# Mutating an antibody Fv against a Flavobacteriaceae lipopolysaccharide kinase

The target is a lipopolysaccharide kinase from Flavobacteriaceae.

Target sequence: MYKYLRKSKAKRSFEYANKLMACNILTPFPIAYVENTNVFGLKTSYYISKQVDYDFDFRELIHKPLFPNRKRILQQFTEFTFQLHENNINFLDHSPGNTLIVEKPDNRYDFYLIDLNRMRFETMDFNKRMHNFRRLWLSKTMIKIMSETYSKLYHKTSEETYALMLKHSRAFQKKINSKKLRRSGRKMRFKS

Starting Fv, with heavy (HC) and light (LC) chains each numbered sequentially: VH: EVQLVESGGGLVQPGRSLRLSCAASGFVISIYPMNWVRQAPGKGLEWVSGISQGSTSTSYADSVQGRFTISRDNGKNSLYLQMNSLRAEDTALYFCAKTIGQSSINPAFDVWGQGTMVTVSS VL: QSELTQPRSVSGSPGQSVTISCTGSSSNMGEYNLVHWYQQHPGKAPKLLISGNSYRPSGVPDRFSGSKSGNTASLTISGLQAEDEADYYCQSTDRSTGEVVFGTGTDVTVL

Predicted structure:
């Protein structure tokens, strides 16, 4: 009896890319997915998409406090993330390496999501919306900019937004830093 | 609730001007590309013009290029269409429309106003 | 004169299926174009019915389905109901010009 068939990462990525595009959310255009098996039952899979000529990814905003137009990019990235939430998209791997950024005329930026295999399509309440920023390694300065931007779009104050975004971001950073400390014996500092 | 409300339509003579307004409520217009779409009486939908979030990229259908100007005031949460040198063939119900997302690539329009009627007649 | 070609009208009895075609060029209906569908009742604004070729927004009944193959998109209404009597428009964006393009429109009549 055949109860379950777990979709491959590649199949999920293809399906999620098409759902994103139907919501006017940019991702490299999905072309195909391929699934292979071998004599031992192991599977490899490949997701094929059109290449995007991008200028940088979100990591530059974390590593370079003086990056050109950094505040404007953070504001627009926050607007982009709000759009995900308004379309009931919970991208579980919303992390610095998974957003490609394309510069447009007049300080406009397009944001492309990649590595799409971990998404949920669910109503996004305030807690889930703020939790979605946790993996971005945000400083307090970035959280201030982004929470102010988000609060102009959503029915919460900037103070409530800042507090909850900071809470989830620090909880994630503490979890990751504690793992690193156990491996290396180093202490982590959470204050920035 | 999310709403778009157009205004400024009316009866005008050929060669005259009108300015249409579109007021948004329930959402923040500044994060979306916005568009005007028109429909002549008894006819289909015709795209008129589009504008980027920052107002720096505008586009126009060939039939209105040079005569119509799209603009927005994000502080007033509003979209505008200045229509100059009006012709009889500009007679239509004019809708403003919001894109579902931020991208101008393959946009879909999820929120429409009810339209404002423009009649150009001698 | 960019437009997508649709049949002027289609009709069906309650419970039947009807299909509306939407045909364009490689620049506005090709492999990398997305097609959206709108329903418009008399005197009303258009309503988004299908986006991204086949996606139904929340609140759209599952009897509406969309597909695209080659330079032709199709909207199918299965289990036709009286309230489905309306005009239907496809829409894409021309990749060469960046301009939004609507179909000619289809009047659906429920017999």
């Amino acid at each position: 009896m055949y109860k379950y068939l777990r979709k491959s990462k590649a199949k999920r990525s293809f399906e999620y890319a098409n759902k994103l595009m139907a919501c006017n959310i940019l991702t490299p255009f999905p072309i195909a997915y391929v699934e292979n098996t071998n004599v031992f039952g192991l599977k490899t899979s490949y997701y094929i998409s059109k290449q995007v000529d991008y200028d940088f990814d979100f990591r530059e905003l974390i590593h370079k406090p003086l990056f050109p137009n950094r505040k404007r990019i953070l504001q627009q990235f926050t607007e982009f993330t709000f759009q995900l939430h308004e379309n009931n998209i919970n991208f579980l791997d919303h992390s610095p390496g998974n957003t490609l950024i394309v510069e447009k005329p007049d300080n406009r930026y397009d944001f492309y999501l990649i590595d799409l295999n971990r998404m949920r399509f669910e109503t996004m309440d305030f807690n889930k919306r703020m939790h979605n920023f946790r993996r971005l390694w945000l400083s307090k300065t970035m959280i201030k900019i982004m929470s102010e931007t988000y609060s102009k779009l959503y029915h919460k104050t900037s103070e409530e937004t800042y507090a909850l975004m900071l809470k989830h971001s620090r909880a994630f950073q503490k979890k990751i830093n504690s793992k690193k400390l156990r491996r290396s014996g180093r202490k982590m500092r959470f204050k920035s | 609730e999310v709403q778009l409300v157009e205004s400024g339509g009316g009866l005008v003579q050929p060669g005259r001007s009108l300015r249409l307004s579109c007021a948004a409520s329930g959402f923040v217009i500044s994060i979306y590309p916005m568009n005007w779409v028109r429909q002549a009486p008894g006819k289909g939908l015709e795209w008129v013009s589009g504008i980027s979030q920052g107002s720096t990229s505008t586009s126009y259908a060939d039939s209105v290029q040079g005569r119509f100007t799209i603009s927005r005031d994000n502080g007033k949460n509003s979209l505008y269409l200045q229509m100059n040198s009006l012709r009889a063939e500009d007679t239509a119900l004019y809708f403003c429309a919001k894109t579902i997302g931020q991208s101008s690539i393959n946009p879909a329009f999820d929120v429409w106003g009810q339209g404002t009627m423009v009649t150009v007649s001698s | 004169q960019s437009e997508l070609t649709q049949p002027r009208s289609v009709s069906g009895s309650p419970g039947q299926s009807v299909t509306i075609s939407c045909t364009g060029s490689s620049s506005n209906m090709g492999e990398y174009n997305l097609v959206h569908w709108y329903q418009q009742h008399p005197g009303k604004a258009p309503k988004l019915l299908i986006s991204g070729n086949s996606y139904r927004p929340s609140g759209v009944p599952d009897r509406f389905s969309g597909s695209k193959s080659g330079n032709t998109a199709s909207l199918t209404i299965s289990g036709l109901q009286a309230e489905d009597e309306a005009d239907y428009y496809c829409q894409s964006t021309d990749r060469s010009t960046g301009e939004v393009v609507f179909g000619t429109g289809t009047d659906v009549t429920v017999l």

All structures and binding effects described here are computed predictions, and none has been measured.

## Variant 1: HC S103F

HC S103F, in CDR-H3, is predicted to impair binding severely compared with the starting design. The original serine rests against target Leu26, but with phenylalanine the complex cannot be modelled reliably. An aromatic ring might seem a natural partner for leucine, yet it needs room, which this position probably lacks. The starting design remains the running best.

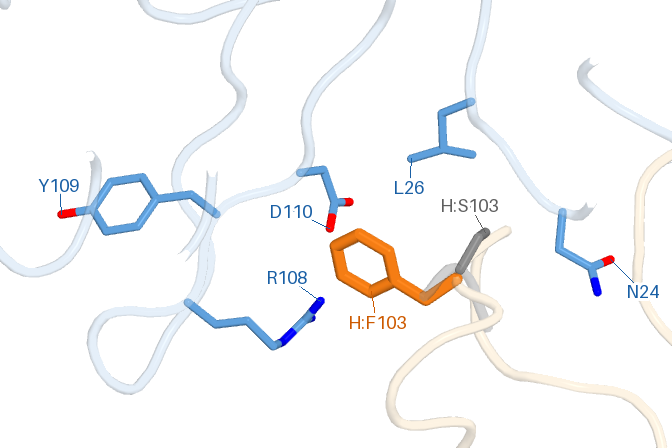
HC S103F, with the old side chain in gray, the new one in orange, and target Asn24, Leu26, Arg108, Tyr109 and Asp110 in blue. These views use one predicted model apiece and draw its polar contacts as dashes; some don't hold up in repeat predictions, and the text doesn't count them.

## Variant 2: HC Q53A

Predicted binding is essentially unchanged by HC Q53A in CDR-H2. Glutamine lies against target Arg108, whereas the short alanine hardly reaches it. Trimming a side chain at so little cost suggests that its contact contributes little. The mutation is not kept.

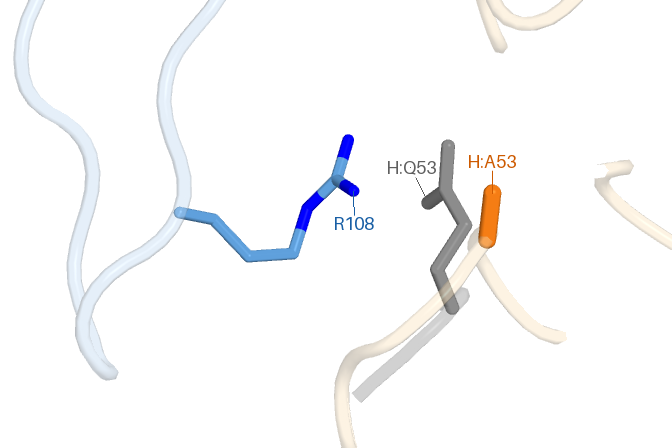
HC Q53A beside target Arg108.

## Variant 3: HC Y32K

In CDR-H1, HC Y32K is predicted to impair binding greatly and is discarded. Tyrosine sits against target Gln83, on a helix, while the lysine variant has no dependable placement on the target. A flexible, charged chain may be a poor substitute for the broad, rigid surface of a ring.

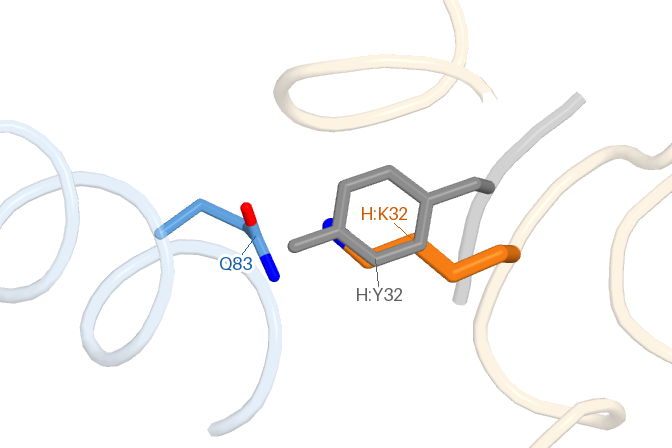
HC Y32K beside target Gln83.

## Variant 4: HC I100T

HC I100T, in CDR-H3, leaves predicted binding about where it was. Isoleucine contacts target Cys23 and Asn24. Threonine stays against Cys23 and hydrogen-bonds to that residue's backbone, to Asn24 and, through its own backbone, to target Asn87. HC Gln102 also gains a bond to the backbone of target Phe111.

Extra hydrogen bonds need not bring a net gain, because polar groups give up bonds to water to form them. That trade may apply here, and the running best keeps isoleucine.

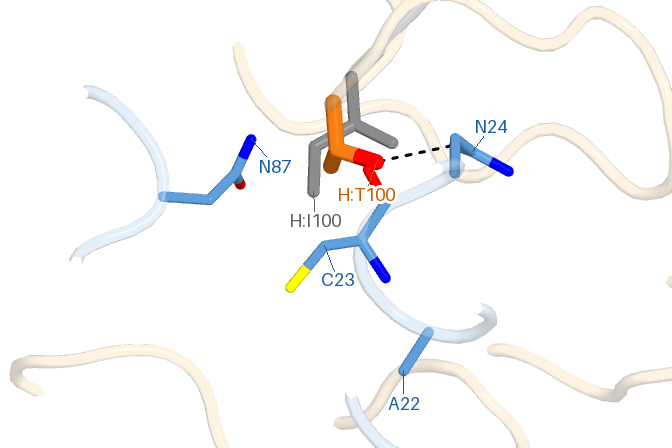
HC I100T with target Ala22, Cys23, Asn24 and Asn87.

## Variant 5: HC I31L

The CDR-H1 mutation HC I31L is predicted to impair binding sharply and is dropped. Both isomers lie against target Glu79, Phe82, Gln83 and Leu153. Elsewhere, LC Arg95 is no longer close to target Lys50, which should, if anything, ease repulsion. The contacts therefore do not explain the result, though isoleucine's branch near the backbone may fit this helical surface better.

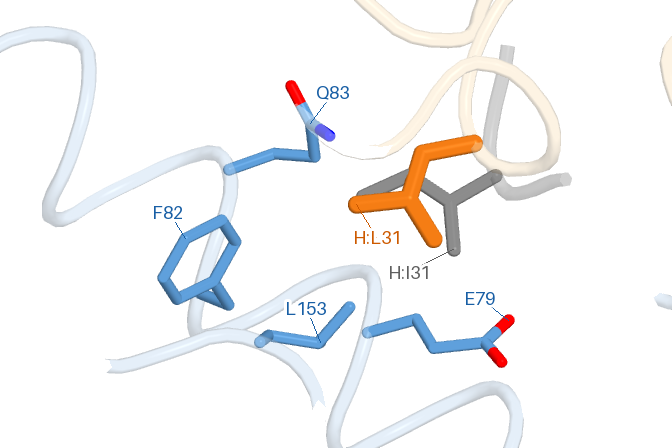
HC I31L among target Glu79, Phe82, Gln83 and Leu153.

## Variant 6: HC Q53M

With HC Q53M, predicted binding holds steady. Methionine rests against target Arg108 much as glutamine does, so the polar amide appears dispensable. The starting design is still the running best.

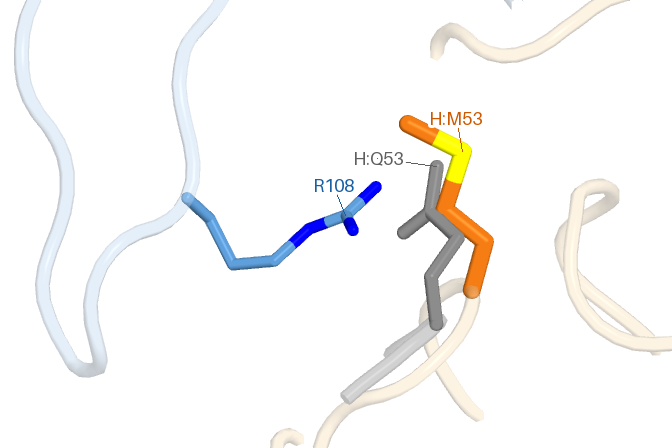
HC Q53M next to target Arg108.

## Variant 7: HC S103M

HC S103M is predicted to impair binding by a wide margin. Serine's contact with target Leu26 gives way to a complex too uncertain to interpret. Methionine is more flexible than phenylalanine yet fares similarly, which strengthens the inference that this position needs a small or polar residue. Serine stays.

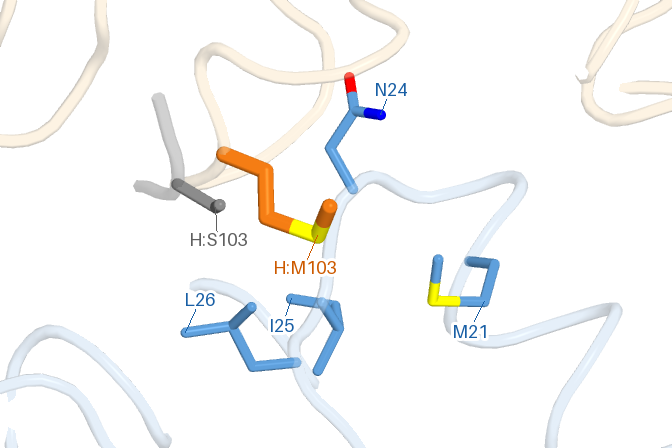
HC S103M with target Met21, Asn24, Ile25 and Leu26.

## Variant 8: HC P107E

Replacing a CDR-H3 proline through HC P107E is predicted to impair binding heavily. Proline only grazes target Asn24, and no trustworthy arrangement emerges for glutamate. The flanking HC Asn106 and Ala108 both hydrogen-bond to Asn24 through their backbones, so proline may matter by holding them in position. The mutation is rejected.

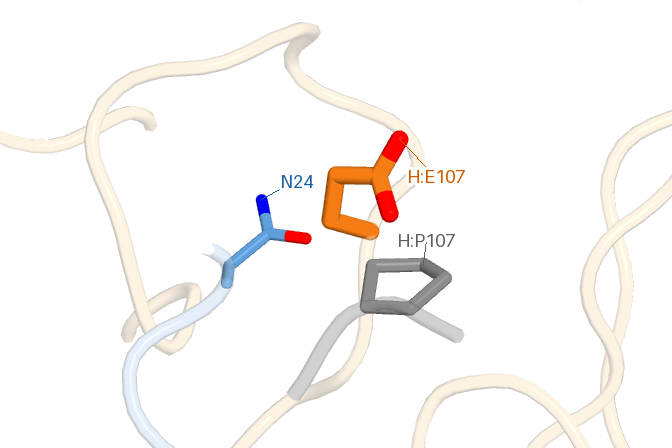
HC P107E near target Asn24.

## Variant 9: HC I105E

HC I105E, also in CDR-H3, is predicted to improve binding. Isoleucine leans on target Leu26, whereas glutamate only brushes target Asn24, Leu26 and Tyr112. No new salt bridge or hydrogen bond accounts for the gain. One possibility is that the position is fairly exposed and suits a well-hydrated side chain. This variant becomes the running best, and HC Glu105 is carried forward.

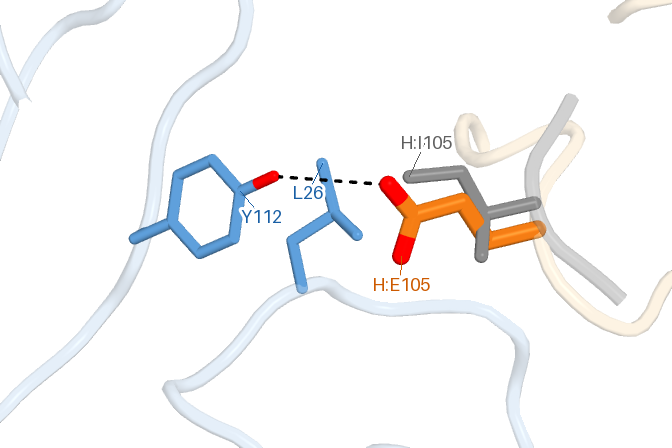
HC I105E with target Leu26 and Tyr112.

## Variant 10: HC Q53Y

Against the new running best, HC Q53Y makes no appreciable difference to predicted binding. Glutamine now only skims target Arg108, while tyrosine lies against it and hydrogen-bonds to the backbone of target Tyr109. HC Thr56 also gains packing and a hydrogen bond with Arg108. Closer contact with this strand apparently earns little, and the mutation is not adopted.

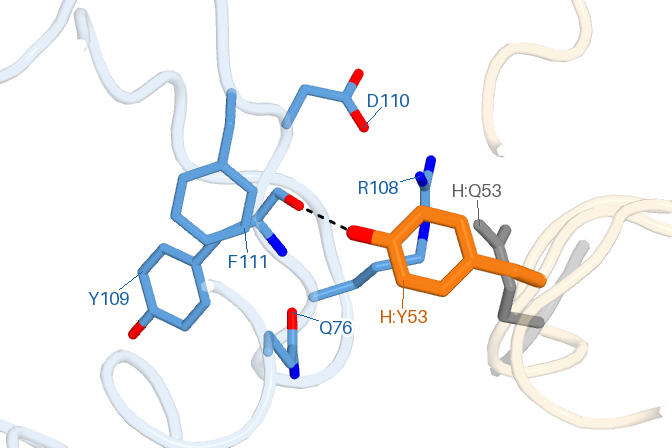
HC Q53Y with target Gln76, Arg108, Tyr109, Asp110 and Phe111.

## Variant 11: LC Y55L

LC Y55L, in CDR-L2, is predicted to be roughly neutral for binding. Tyrosine spreads across target Asn18, Lys19 and Ala22, while leucine retains only the Ala22 contact. Covering that small nonpolar side chain may be all that is needed here. The running best is unchanged.

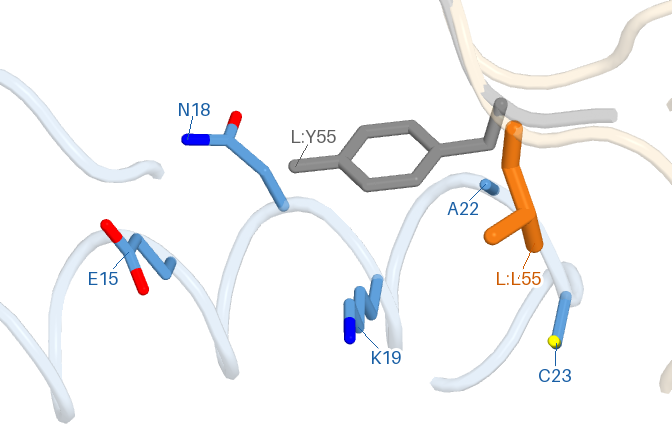
LC Y55L with target Glu15, Asn18, Lys19, Ala22 and Cys23.

## Variant 12: LC S51R

The framework mutation LC S51R is predicted to impair binding strongly. Serine touches target Ala22 and hydrogen-bonds to its backbone; arginine keeps the contact but loses the bond. A short hydroxyl-bearing side chain probably suits this close approach to the helix better than a long, charged one. Serine is retained.

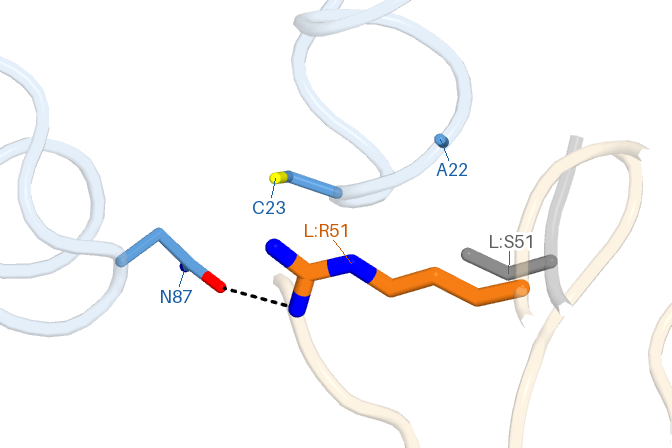
LC S51R with target Ala22, Cys23 and Asn87.

## Variant 13: HC Q53I

Little change in binding is predicted for HC Q53I, and it is set aside. Isoleucine makes fuller contact with target Arg108 than glutamine's glancing one. Alanine, methionine, tyrosine and isoleucine all fare like glutamine, so this position seems largely indifferent to size and shape.

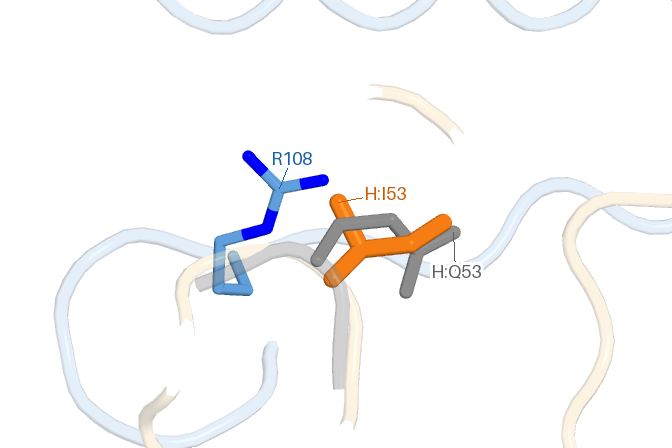
HC Q53I alongside target Arg108.

## Variant 14: HC E105M

HC E105M is predicted to impair binding. Methionine makes the same faint contacts as glutamate with target Asn24, Leu26 and Tyr112, so these do not explain the difference. Both nonpolar residues seen here, isoleucine and methionine, trail glutamate, consistent with a preference for polarity or negative charge. The running best keeps HC Glu105.

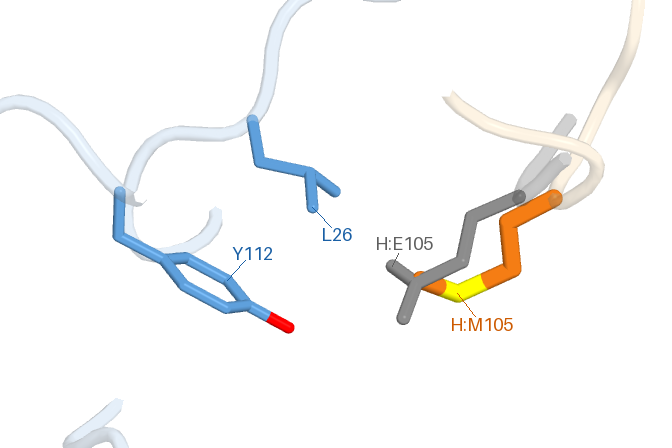
HC E105M with target Leu26 and Tyr112.

## Variant 15: HC Y32S

Shortening the side chain with HC Y32S is predicted to impair binding severely. Serine replaces tyrosine's packing against target Gln83 with a hydrogen bond. The backbones of HC Ile100 and Gly101 gain bonds to target Asn24 and Gln83, respectively. However, HC Asn106 and Ala108 lose their backbone bonds to Asn24, and LC Ser51 loses its packing against target Ala22.

Together with the lysine variant, this suggests that the ring both covers Gln83 and helps to seat CDR-H3. Tyrosine stays.

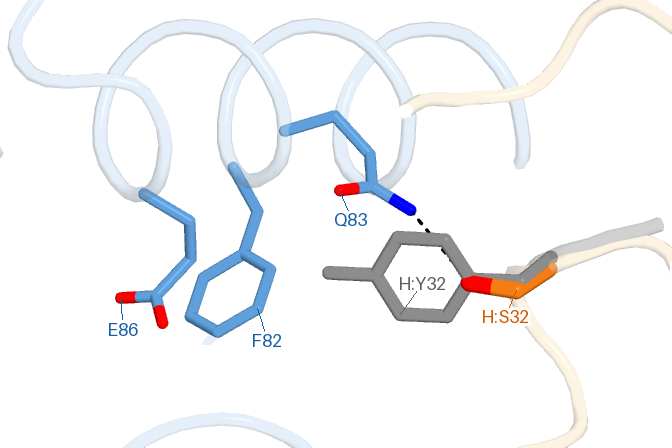
HC Y32S with target Phe82, Gln83 and Glu86.

## Variant 16: HC I31L

Now in the presence of HC Glu105, HC I31L is predicted to impair binding, though by less than before. Leucine preserves the contacts with target Glu79, Phe82 and Leu153 and the bond from its own backbone to target Gln83, but loses the packing against Gln83. That loss cannot be the whole explanation, since leucine kept this packing in variant 5. A subtler preference for isoleucine's shape would fit both results, and isoleucine is retained.

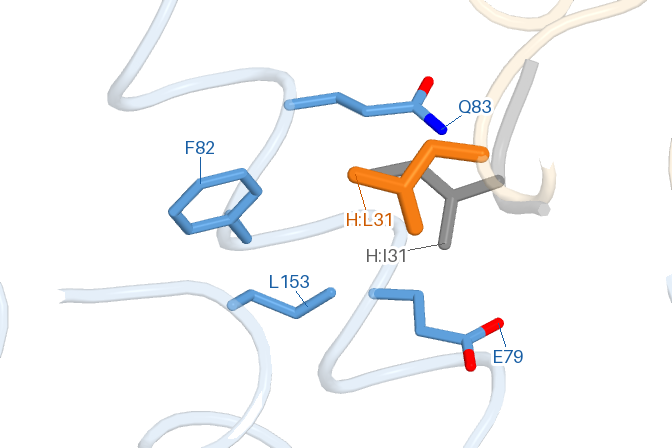
HC I31L with target Glu79, Phe82, Gln83 and Leu153.

## Variant 17: HC I100P

Near the base of CDR-H3, HC I100P is predicted to improve binding. Like isoleucine in the running best, proline rests against target Cys23 and Asn24 and hydrogen-bonds through its backbone to target Asn87. Elsewhere, HC Thr56 gains contact with target Arg108 and HC Gln102 with target Leu26, while HC Ile31 loses its packing against target Gln83.

Since the local partners are unchanged, proline's ring may help by restricting the loop to a favorable shape, which neither isoleucine nor threonine would enforce. The mutation joins the running best.

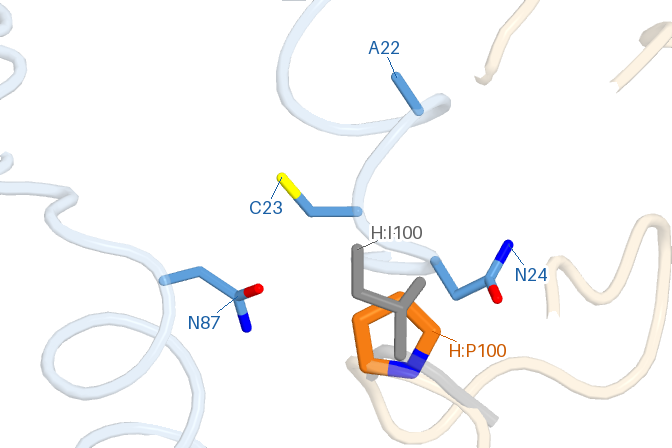
HC I100P with target Ala22, Cys23, Asn24 and Asn87.

## The final design: HC I100P+I105E

The overall best design carries HC I100P+I105E, a pair of CDR-H3 mutations predicted to improve binding greatly over the start.

Final sequence: VH: EVQLVESGGGLVQPGRSLRLSCAASGFVISIYPMNWVRQAPGKGLEWVSGISQGSTSTSYADSVQGRFTISRDNGKNSLYLQMNSLRAEDTALYFCAKTPGQSSENPAFDVWGQGTMVTVSS VL: QSELTQPRSVSGSPGQSVTISCTGSSSNMGEYNLVHWYQQHPGKAPKLLISGNSYRPSGVPDRFSGSKSGNTASLTISGLQAEDEADYYCQSTDRSTGEVVFGTGTDVTVL

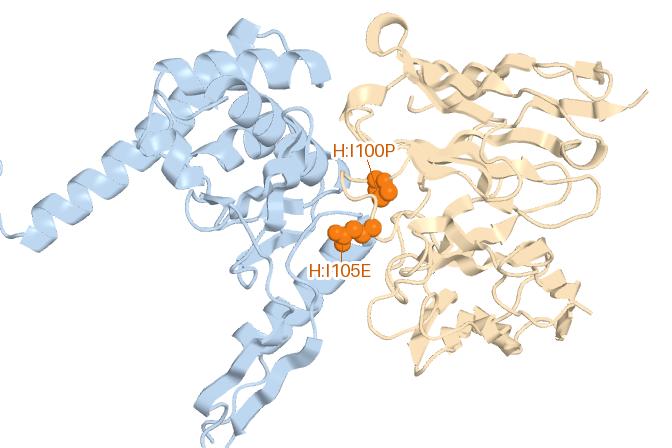
The whole final complex, with the target in pale blue, the binder in pale orange and the side chains of HC I100P+I105E as orange spheres.

## What this target wants from a binder

The predictions favor a well-shaped CDR-H3 against target Cys23, Asn24 and Leu26. Much of this recognition uses the binder's backbone: HC Gly101 hydrogen-bonds to Cys23, and HC Gln102, Ser103, Asn106 and Ala108 to Asn24. The preferred supporting residues are proline at HC 100 and 107, a small serine at HC 103, and glutamate at HC 105.

On the helical surface around target Phe82, Gln83 and Leu153, they favor the branched HC Ile31 and aromatic HC Tyr32. At target Ala22, they favor the short hydrogen-bonding side chain of LC Ser51. HC 53 accepts varied side chains without benefit, and LC 55 tolerates leucine.

The changes to avoid, by these predictions, are bulk at HC 103, arginine at LC 51, glutamate at HC 107, nonpolar residues at HC 105, loss of the HC 32 ring, and even leucine at HC 31. Added contacts alone are a poor guide to predicted binding at this site.